The target, a DUF4240 domain-containing protein from Bacteroidota: MNSNELKSFWSVIEQSQNNVNRLQTILENYTKEELIKFQEIFVELSAELKDEPYIDYMEDSEDGIEDIANWIVSKGEIFYNNILNNPEKTPYSVENLTDEILYGIADDVCFEKYGITTGIW

The starting binder, an antibody Fv: VH: QVQLVQSGAEVKKPGASVKVSCKASGYDFKILAMHWVRQAPGQGLEWMGYIRILDAKTKYAQNFQDRVTMTRDTSISTAYMELSRLRSDDTAVYYCARYVGLDEEYTDAYWGQGTTVTVSS VL: DIVMSQSPSSLSASVGDRVTITCKSSQSVYKSLNGKEQLAWYQQKPGKSPKLLIYWADKLASGVPDRFSGSGSGTDFTLTISSLQPEDFATYYCQQYADGYTFGQGTKLEIK

Co-folded model of the target and the binder:
Amino acid sequence: MNSNELKSFWSVIEQSQNNVNRLQTILENYTKEELIKFQEIFVELSAELKDEPYIDYMEDSEDGIEDIANWIVSKGEIFYNNILNNPEKTPYSVENLTDEILYGIADDVCFEKYGITTGIW
Amino acid sequence: QVQLVQSGAEVKKPGASVKVSCKASGYDFKILAMHWVRQAPGQGLEWMGYIRILDAKTKYAQNFQDRVTMTRDTSISTAYMELSRLRSDDTAVYYCARYVGLDEEYTDAYWGQGTTVTVSS
Amino acid sequence: DIVMSQSPSSLSASVGDRVTITCKSSQSVYKSLNGKEQLAWYQQKPGKSPKLLIYWADKLASGVPDRFSGSGSGTDFTLTISSLQPEDFATYYCQQYADGYTFGQGTKLEIK
């Protein structure tokens, strides 16, 4: 991903205000290729958190780790970078915050609009 | 090229469960949903639901919501449909189907050969 | 769920006839997100899996003869066979895929 793509990604996350329906509305204007790119960036950013030192602060479950990493991306650029620079601030669990997770909305929109998922996991 | 190959016929008693498999080949299994459709003897086609292969999200027809479970195993390109608390009017041929996408790349539909499930006491 | 109603339920015709089958949905199957009618037509012969004929209400599927055509919008749709052939005797289903994937009851087309 390049700097312009990353800037656009974070702008969209900020506009969603942690609201699944707002993100869905924004992404409904996207082409298939733009939806794929959005999901690629989301997965790349989330993957950086699914490794040491961040996972050392998380609950010990695959689903929990996945949810926490995706939730951190969903919180926006400032929050994401604060975790990158301060791994000890990584939450142990987001069990009661899962409705704020924006992962997979691009797949929902792609499926509704084009009958396929992005294929990015 | 594209093939959907289903498991063999089943005979079940009322109250039992049945699990039908559908092995896909010839396309990127993760991109599209797998649908399940049944047809009782002498009757029309009845859509049961789908599973999105990428993320396992499901949508079930209202009449099956409480009794059907759809799963998949991406490592062997196989989707599954399990119907519980069987009754005699569940006697039918069960099909898996990959429907045409809303995308120009996926303009064909493919159906499995069907699996006959007979429910009798 | 969107209810699909087909008519007629059965039809007898001769080779060479023009045949028309109608399908009505309980609500619009138009999807503004992609600008298309979410309607398909299938052909099914005894003992066989269904075969796609038409998608997006009027788009002919690959390998389907051009004597088949679809038309309609919103809630009212028509499948037409312009000159019936011996291999066209089958049961025909409409299907909406706007909200769920529901089928009409079917129309059995028999040789006269």

Binder residues carry H: or L: for the heavy or light chain, and target residues have no prefix. Numbering is sequential along each chain.

The site combines a helical surface, including Glu28, Lys32, Asp107, Asp108 and Phe111 to Tyr114, with a loop running from Gly115 to Trp121. In the starting design, which is the first lead, the heavy chain covers Phe111 and the loop, while CDR-L1 meets Glu28, Glu112 and Lys113. All structures and effects here come from comparing computed models, not from measurement.

## Mutant 1

Does L:p.Lys31Arg weaken or strengthen the association with the target?

Result: It is predicted to weaken it greatly. In CDR-L1, L:Lys31 forms a salt bridge with Glu112 and hydrogen-bonds to its backbone. Arginine keeps the charge, but its broader tip may fit poorly. The mutant cannot be placed reliably, so the cause is uncertain. The current lead stays.

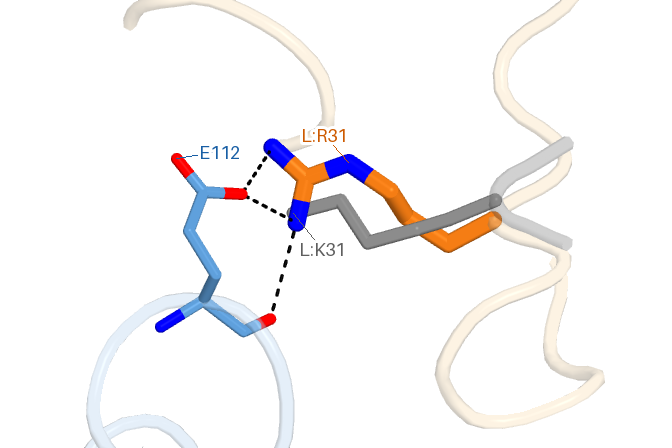
L:p.Lys31Arg beside Glu112, with the old side chain gray, the new one orange and the target blue. These views use one predicted model apiece and draw its polar contacts as dashes; the discussion ignores those that don't recur across predictions.

## Mutant 2

Should H:p.Arg52Gly with H:p.Leu54Arg leave binding intact, or change it?

Result: The prediction is a large change for the worse. In CDR-H2, H:Arg52 pairs with Asp108 and lies against Asp107, Phe111 and Thr117, while H:Leu54 covers Thr117 and Gly119 to Trp121. No dependable complex emerges for the mutant. Losing a salt bridge or putting charge on a largely nonpolar patch could each be responsible. Neither mutation is kept.

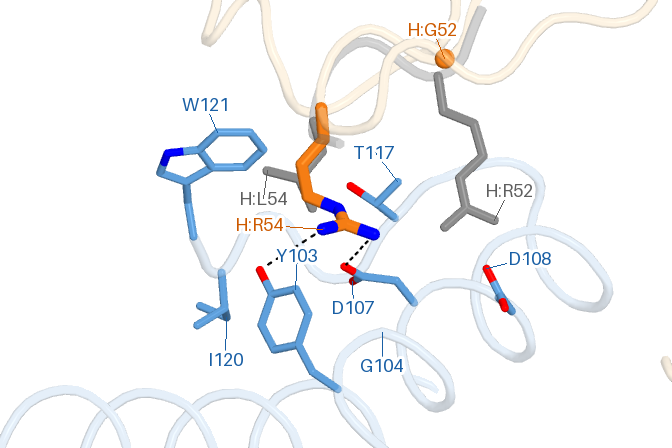
H:p.Arg52Gly and H:p.Leu54Arg near Asp107, Asp108, Thr117 and Trp121.

## Mutant 3

Is H:p.Gly101Tyr with H:p.Tyr106Ser likely to gain or lose affinity?

Result: It is expected to lose a great deal. In CDR-H3, H:Gly101 grazes Tyr114 and Gly115, and H:Tyr106 rests on Ile116. The pair may crowd the first spot while uncovering the second, though the mutant's binding position is unresolved. The current lead is unchanged.

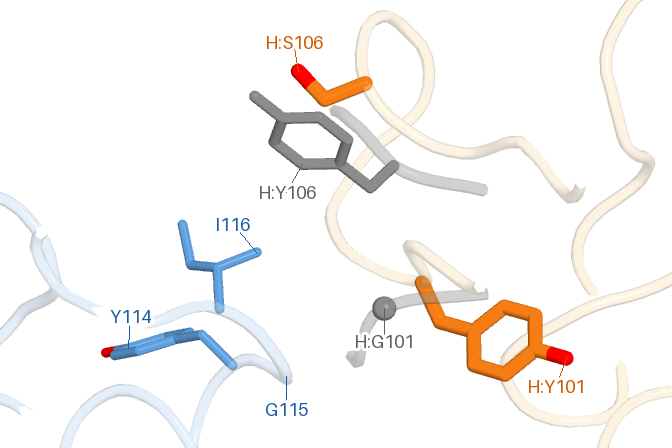
H:p.Gly101Tyr and H:p.Tyr106Ser with Tyr114, Gly115 and Ile116.

## Mutant 4

What is the binding verdict on H:p.Leu32Ile with H:p.Tyr50Phe?

Result: Unfavorable, with weaker predicted binding. H:Leu32 in CDR-H1 sits against Ile116, and H:Tyr50 in CDR-H2 against Phe111. The mutant docks differently, with H:Ile32 brushing Thr25 and H:Phe50 meeting Asn29. Although both mutations are conservative, together they give up those hydrophobic contacts. The pair is dropped.

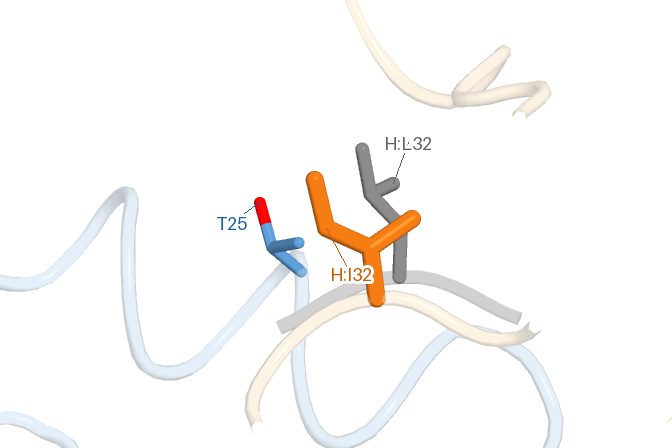
H:p.Leu32Ile near Thr25, with the old binder superimposed on the new pose.

## Mutant 5

Is H:p.Leu102Gln with L:p.Gln38Leu harmful or helpful to the complex?

Result: Helpful, as modelled. In CDR-H3, H:Gln102 retains leucine's packing against Tyr114 and Gly115 and adds a backbone-to-backbone hydrogen bond with Tyr114. H:Lys30 also reaches Gly119. Neither L:Gln38 nor L:Leu38, in CDR-L1, touches the target consistently. The new bond plausibly contributes, but the mutations' effects cannot be separated. Both join the current lead.

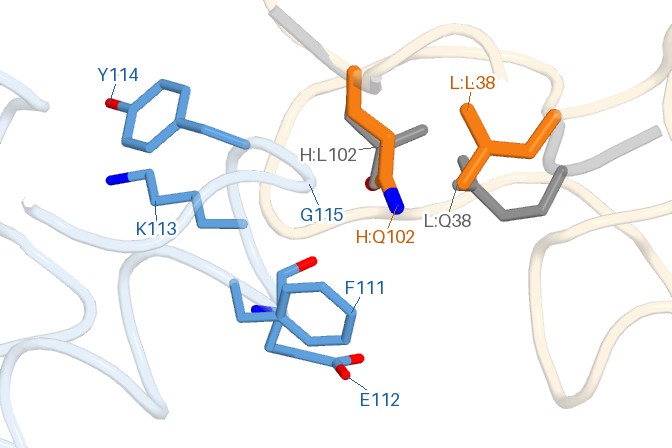
H:p.Leu102Gln and L:p.Gln38Leu, shown with Phe111 to Gly115.

## Mutant 6

What does H:p.Ile31His with L:p.Lys31Asp do to affinity?

Result: It lowers predicted affinity. In CDR-H1, H:His31 still hydrogen-bonds with Thr117 but trades isoleucine's contact with Ile116 for Gly119. L:Asp31 loses lysine's salt bridge and hydrogen bond to Glu112 and only skims Lys113, while L:Leu33 leaves Glu28. Poorer hydrophobic cover and an acid near Glu112 may both matter. Neither mutation goes forward.

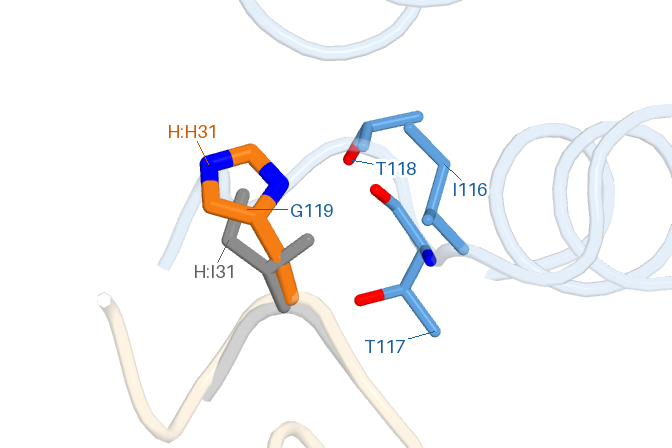
H:p.Ile31His alongside Ile116 to Gly119.

## Mutant 7

Does H:p.Ile31Val with H:p.Gly101Thr weaken or strengthen the association?

Result: It strengthens the modelled association. The smaller H:Val31 preserves the packing with Ile116 and the hydrogen bonding to Thr117. Where glycine hardly reaches the target, H:Thr101 bonds to the Tyr114 backbone and fits against Gly115 and Ile116. H:Gln102 exchanges its Gly115 packing for a hydrogen bond to that backbone, and H:Asp103 reaches Ile116. Threonine's hydroxyl and methyl seem suited to this mixed surface, although it is not tested alone. The current lead takes both mutations.

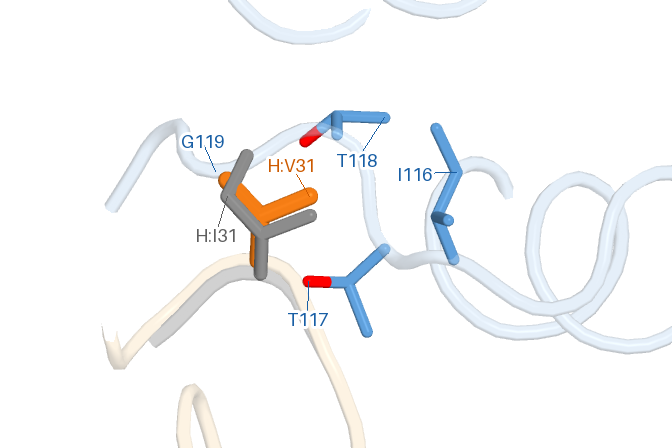
H:p.Ile31Val beside Ile116, Thr117, Thr118 and Gly119.

## Mutant 8

Should L:p.Asn34Ser leave binding intact, or change it?

Result: It is expected to change it for the better. In CDR-L1, L:Asn34 hydrogen-bonds to the Lys113 backbone, whereas the shorter serine makes only glancing contact. Meanwhile, H:Gln102 gains a bond to the Glu112 backbone. Serine may leave glutamine room to settle, so that giving up a local bond benefits the wider interface. This mutant becomes the current lead.

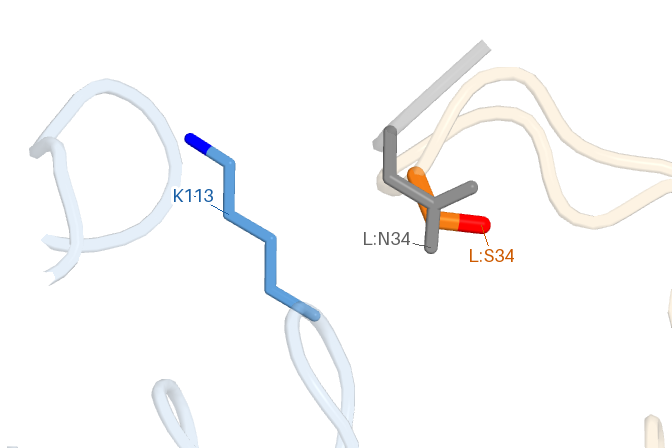
L:p.Asn34Ser next to Lys113.

## Mutant 9

Is H:p.Leu54His likely to gain or lose affinity?

Result: It is predicted to lose affinity. H:Leu54 lies against Thr117, Gly119 and Trp121, with its backbone bonded to Trp121. Histidine bonds to Asp107 and the Ile120 backbone but gives up the Gly119 contact and the Trp121 bond. H:Val31 also loses its Ile116 packing and part of its bonding to Thr117. The new polar contacts apparently do not repay a poorer fit along the loop, and leucine stays.

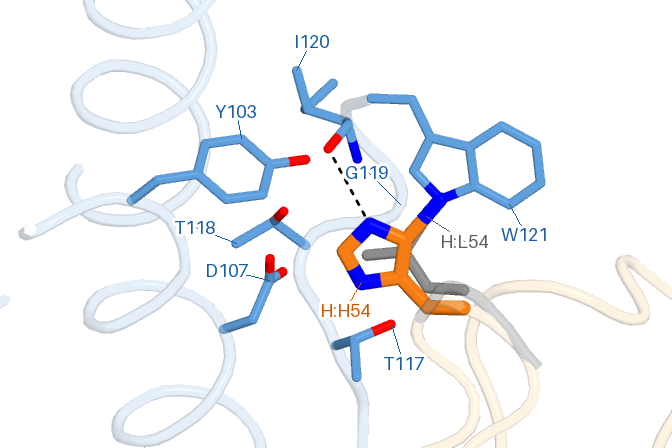
H:p.Leu54His among Asp107, Thr117, Gly119, Ile120 and Trp121.

## Mutant 10

What is the binding verdict on H:p.Val31Leu with H:p.Gln102Asp?

Result: Unfavorable, with much weaker computed binding. H:Leu31 keeps valine's contacts. H:Asp102 holds on to Tyr114 and meets Lys113, but lacks glutamine's bonds to the Glu112 and Gly115 backbones, probably because a carboxylate cannot donate hydrogen bonds. L:Lys31 gains a bond to the Glu112 backbone, yet H:Lys30 leaves Gly119 and H:Arg52 leaves Thr117. Either mutation could contribute, and both are discarded.

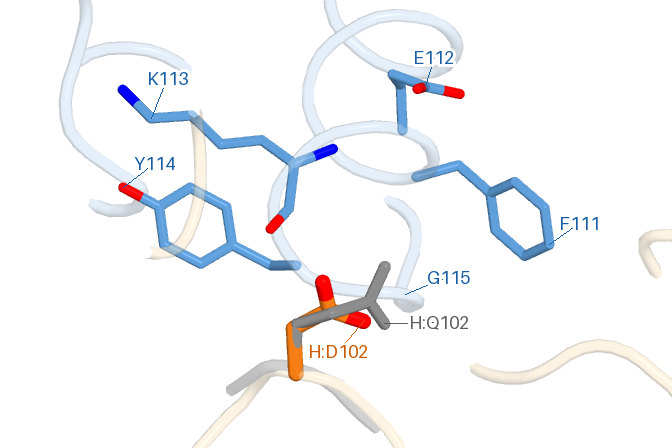
H:p.Gln102Asp with Phe111 to Gly115.

## Mutant 11

Is H:p.Val31Leu with H:p.Thr101Arg harmful or helpful to the complex?

Result: Very harmful, by prediction. H:Val31 and H:Thr101 both touch Ile116 and bond to Thr117 and Tyr114, respectively. Larger side chains may overfill this space, but there is no trustworthy mutant structure to confirm that. The current lead holds.

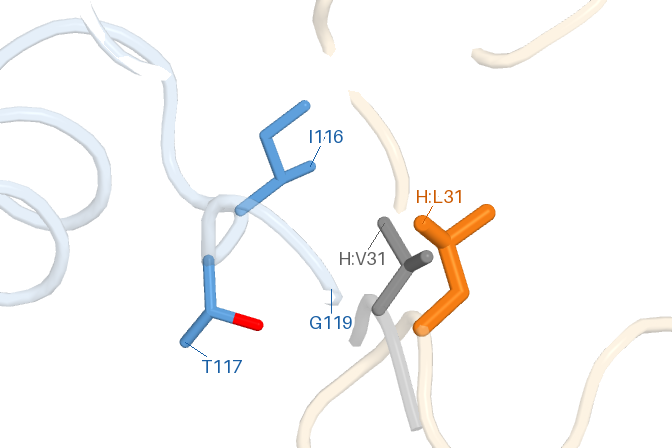
H:p.Val31Leu near Ile116, Thr117 and Gly119, with the mutant superimposed on the earlier design's pose.

## Mutant 12

What does H:p.Val31Leu with L:p.Leu33Phe do to affinity?

Result: It sharply lowers predicted affinity. H:Leu31 again preserves valine's contacts. In CDR-L1, L:Leu33 spans Glu28 and Lys113, while phenylalanine retains only Lys113. Packing also disappears between H:Lys30 and Gly119, framework H:Thr74 and Trp121, and H:Thr101 and Ile116. Extra bulk at either position may loosen the overall fit. Neither mutation is retained.

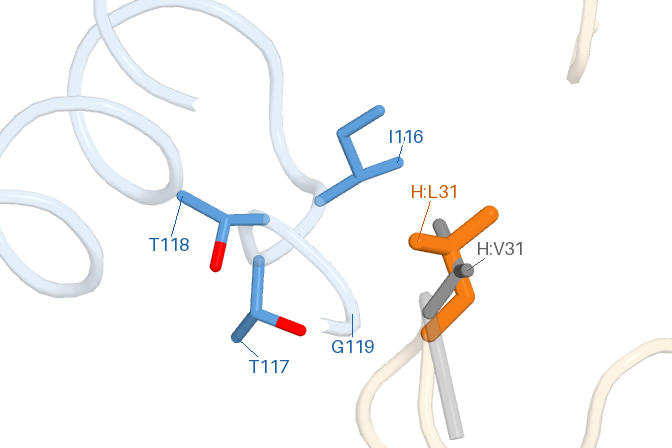
H:p.Val31Leu beside Ile116 to Gly119.

## Mutant 13

Does H:p.Ala33Leu with H:p.Thr101Asp weaken or strengthen the association?

Result: It greatly weakens the modelled association. H:Ala33 in CDR-H1 sits against Phe111, where leucine may be too large. Aspartate lacks both the hydroxyl that H:Thr101 offers the Tyr114 backbone and its nonpolar methyl. These explanations are tentative because the mutant finds no reliable placement. The current lead remains.

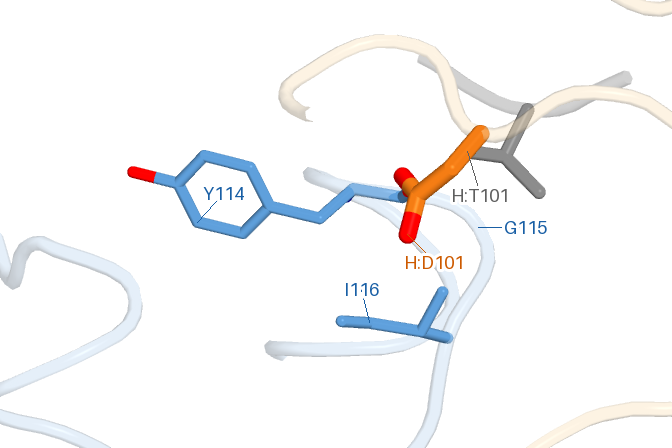
H:p.Thr101Asp near Tyr114 to Ile116, with the mutant overlaid on the earlier design's pose.

## Mutant 14

Should H:p.Val31Leu with H:p.Thr101Asp leave binding intact, or change it?

Result: A large change for the worse is expected. Both positions lose Ile116, and H:Leu31 keeps only its backbone pairing with Thr117. H:Asp101 touches Tyr114 and Gly115 without threonine's hydrogen bond. H:Lys30 leaves Gly119, H:Thr74 leaves Trp121, and H:Gln102 loses its Gly115 bond. Charge may suit this spot poorly, but H:Leu31 could share the blame, since every mutant carrying it fares far worse and none isolates it. The pair is set aside.

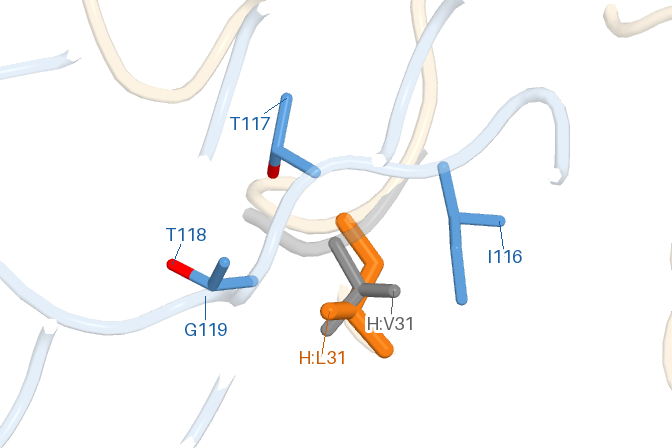
H:p.Val31Leu with Ile116, Thr117, Thr118 and Gly119.

## What the target wants

The best design overall is mutant 8, which carries H:p.Ile31Val, H:p.Gly101Thr, H:p.Leu102Gln, L:p.Asn34Ser and L:p.Gln38Leu. It is predicted to bind far better than the start.

Its sequence: VH: QVQLVQSGAEVKKPGASVKVSCKASGYDFKVLAMHWVRQAPGQGLEWMGYIRILDAKTKYAQNFQDRVTMTRDTSISTAYMELSRLRSDDTAVYYCARYVTQDEEYTDAYWGQGTTVTVSS VL: DIVMSQSPSSLSASVGDRVTITCKSSQSVYKSLSGKELLAWYQQKPGKSPKLLIYWADKLASGVPDRFSGSGSGTDFTLTISSLQPEDFATYYCQQYADGYTFGQGTKLEIK

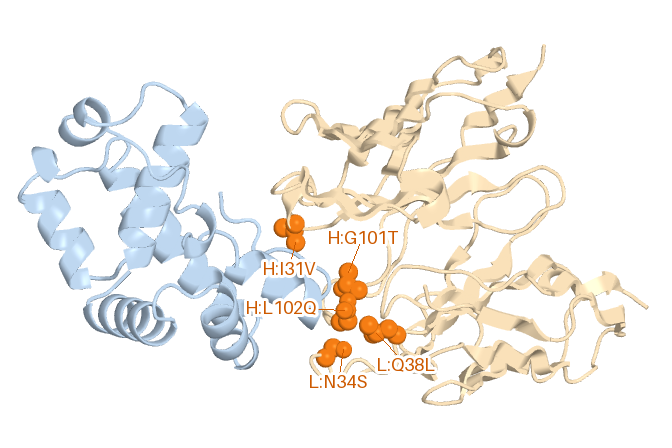
The final complex, with the target pale blue, the binder pale orange and side chains that differ from the start as orange spheres.

The predictions favor hydrogen bonds to the target backbone between Glu112 and Thr117. Neutral donors at H:Thr101 and H:Gln102 supply these, together with the backbone of H:Val31, and serine is preferred to asparagine at L:34.

They also favor snug nonpolar packing. H:Val31, H:Leu32 and H:Tyr106 surround Ile116, H:Ala33 and H:Tyr50 meet Phe111, H:Leu54 lies against Trp121, and L:Leu33 spans Glu28 and Lys113. Complementary charges complete the interface: H:Arg52 and H:Lys57 pair with Asp108, L:Lys31 with Glu112, and H:Asp103 and H:Glu105 with Lys32.

The clearest choices to avoid are arginine at L:31 and histidine at H:54, each predicted to weaken binding on its own. Paired mutations argue less directly against leucine at H:31, added bulk at H:33 or L:33, large or charged residues at H:101, acids at H:102 or L:31, and stripping away the side chains of H:Arg52 or H:Tyr106.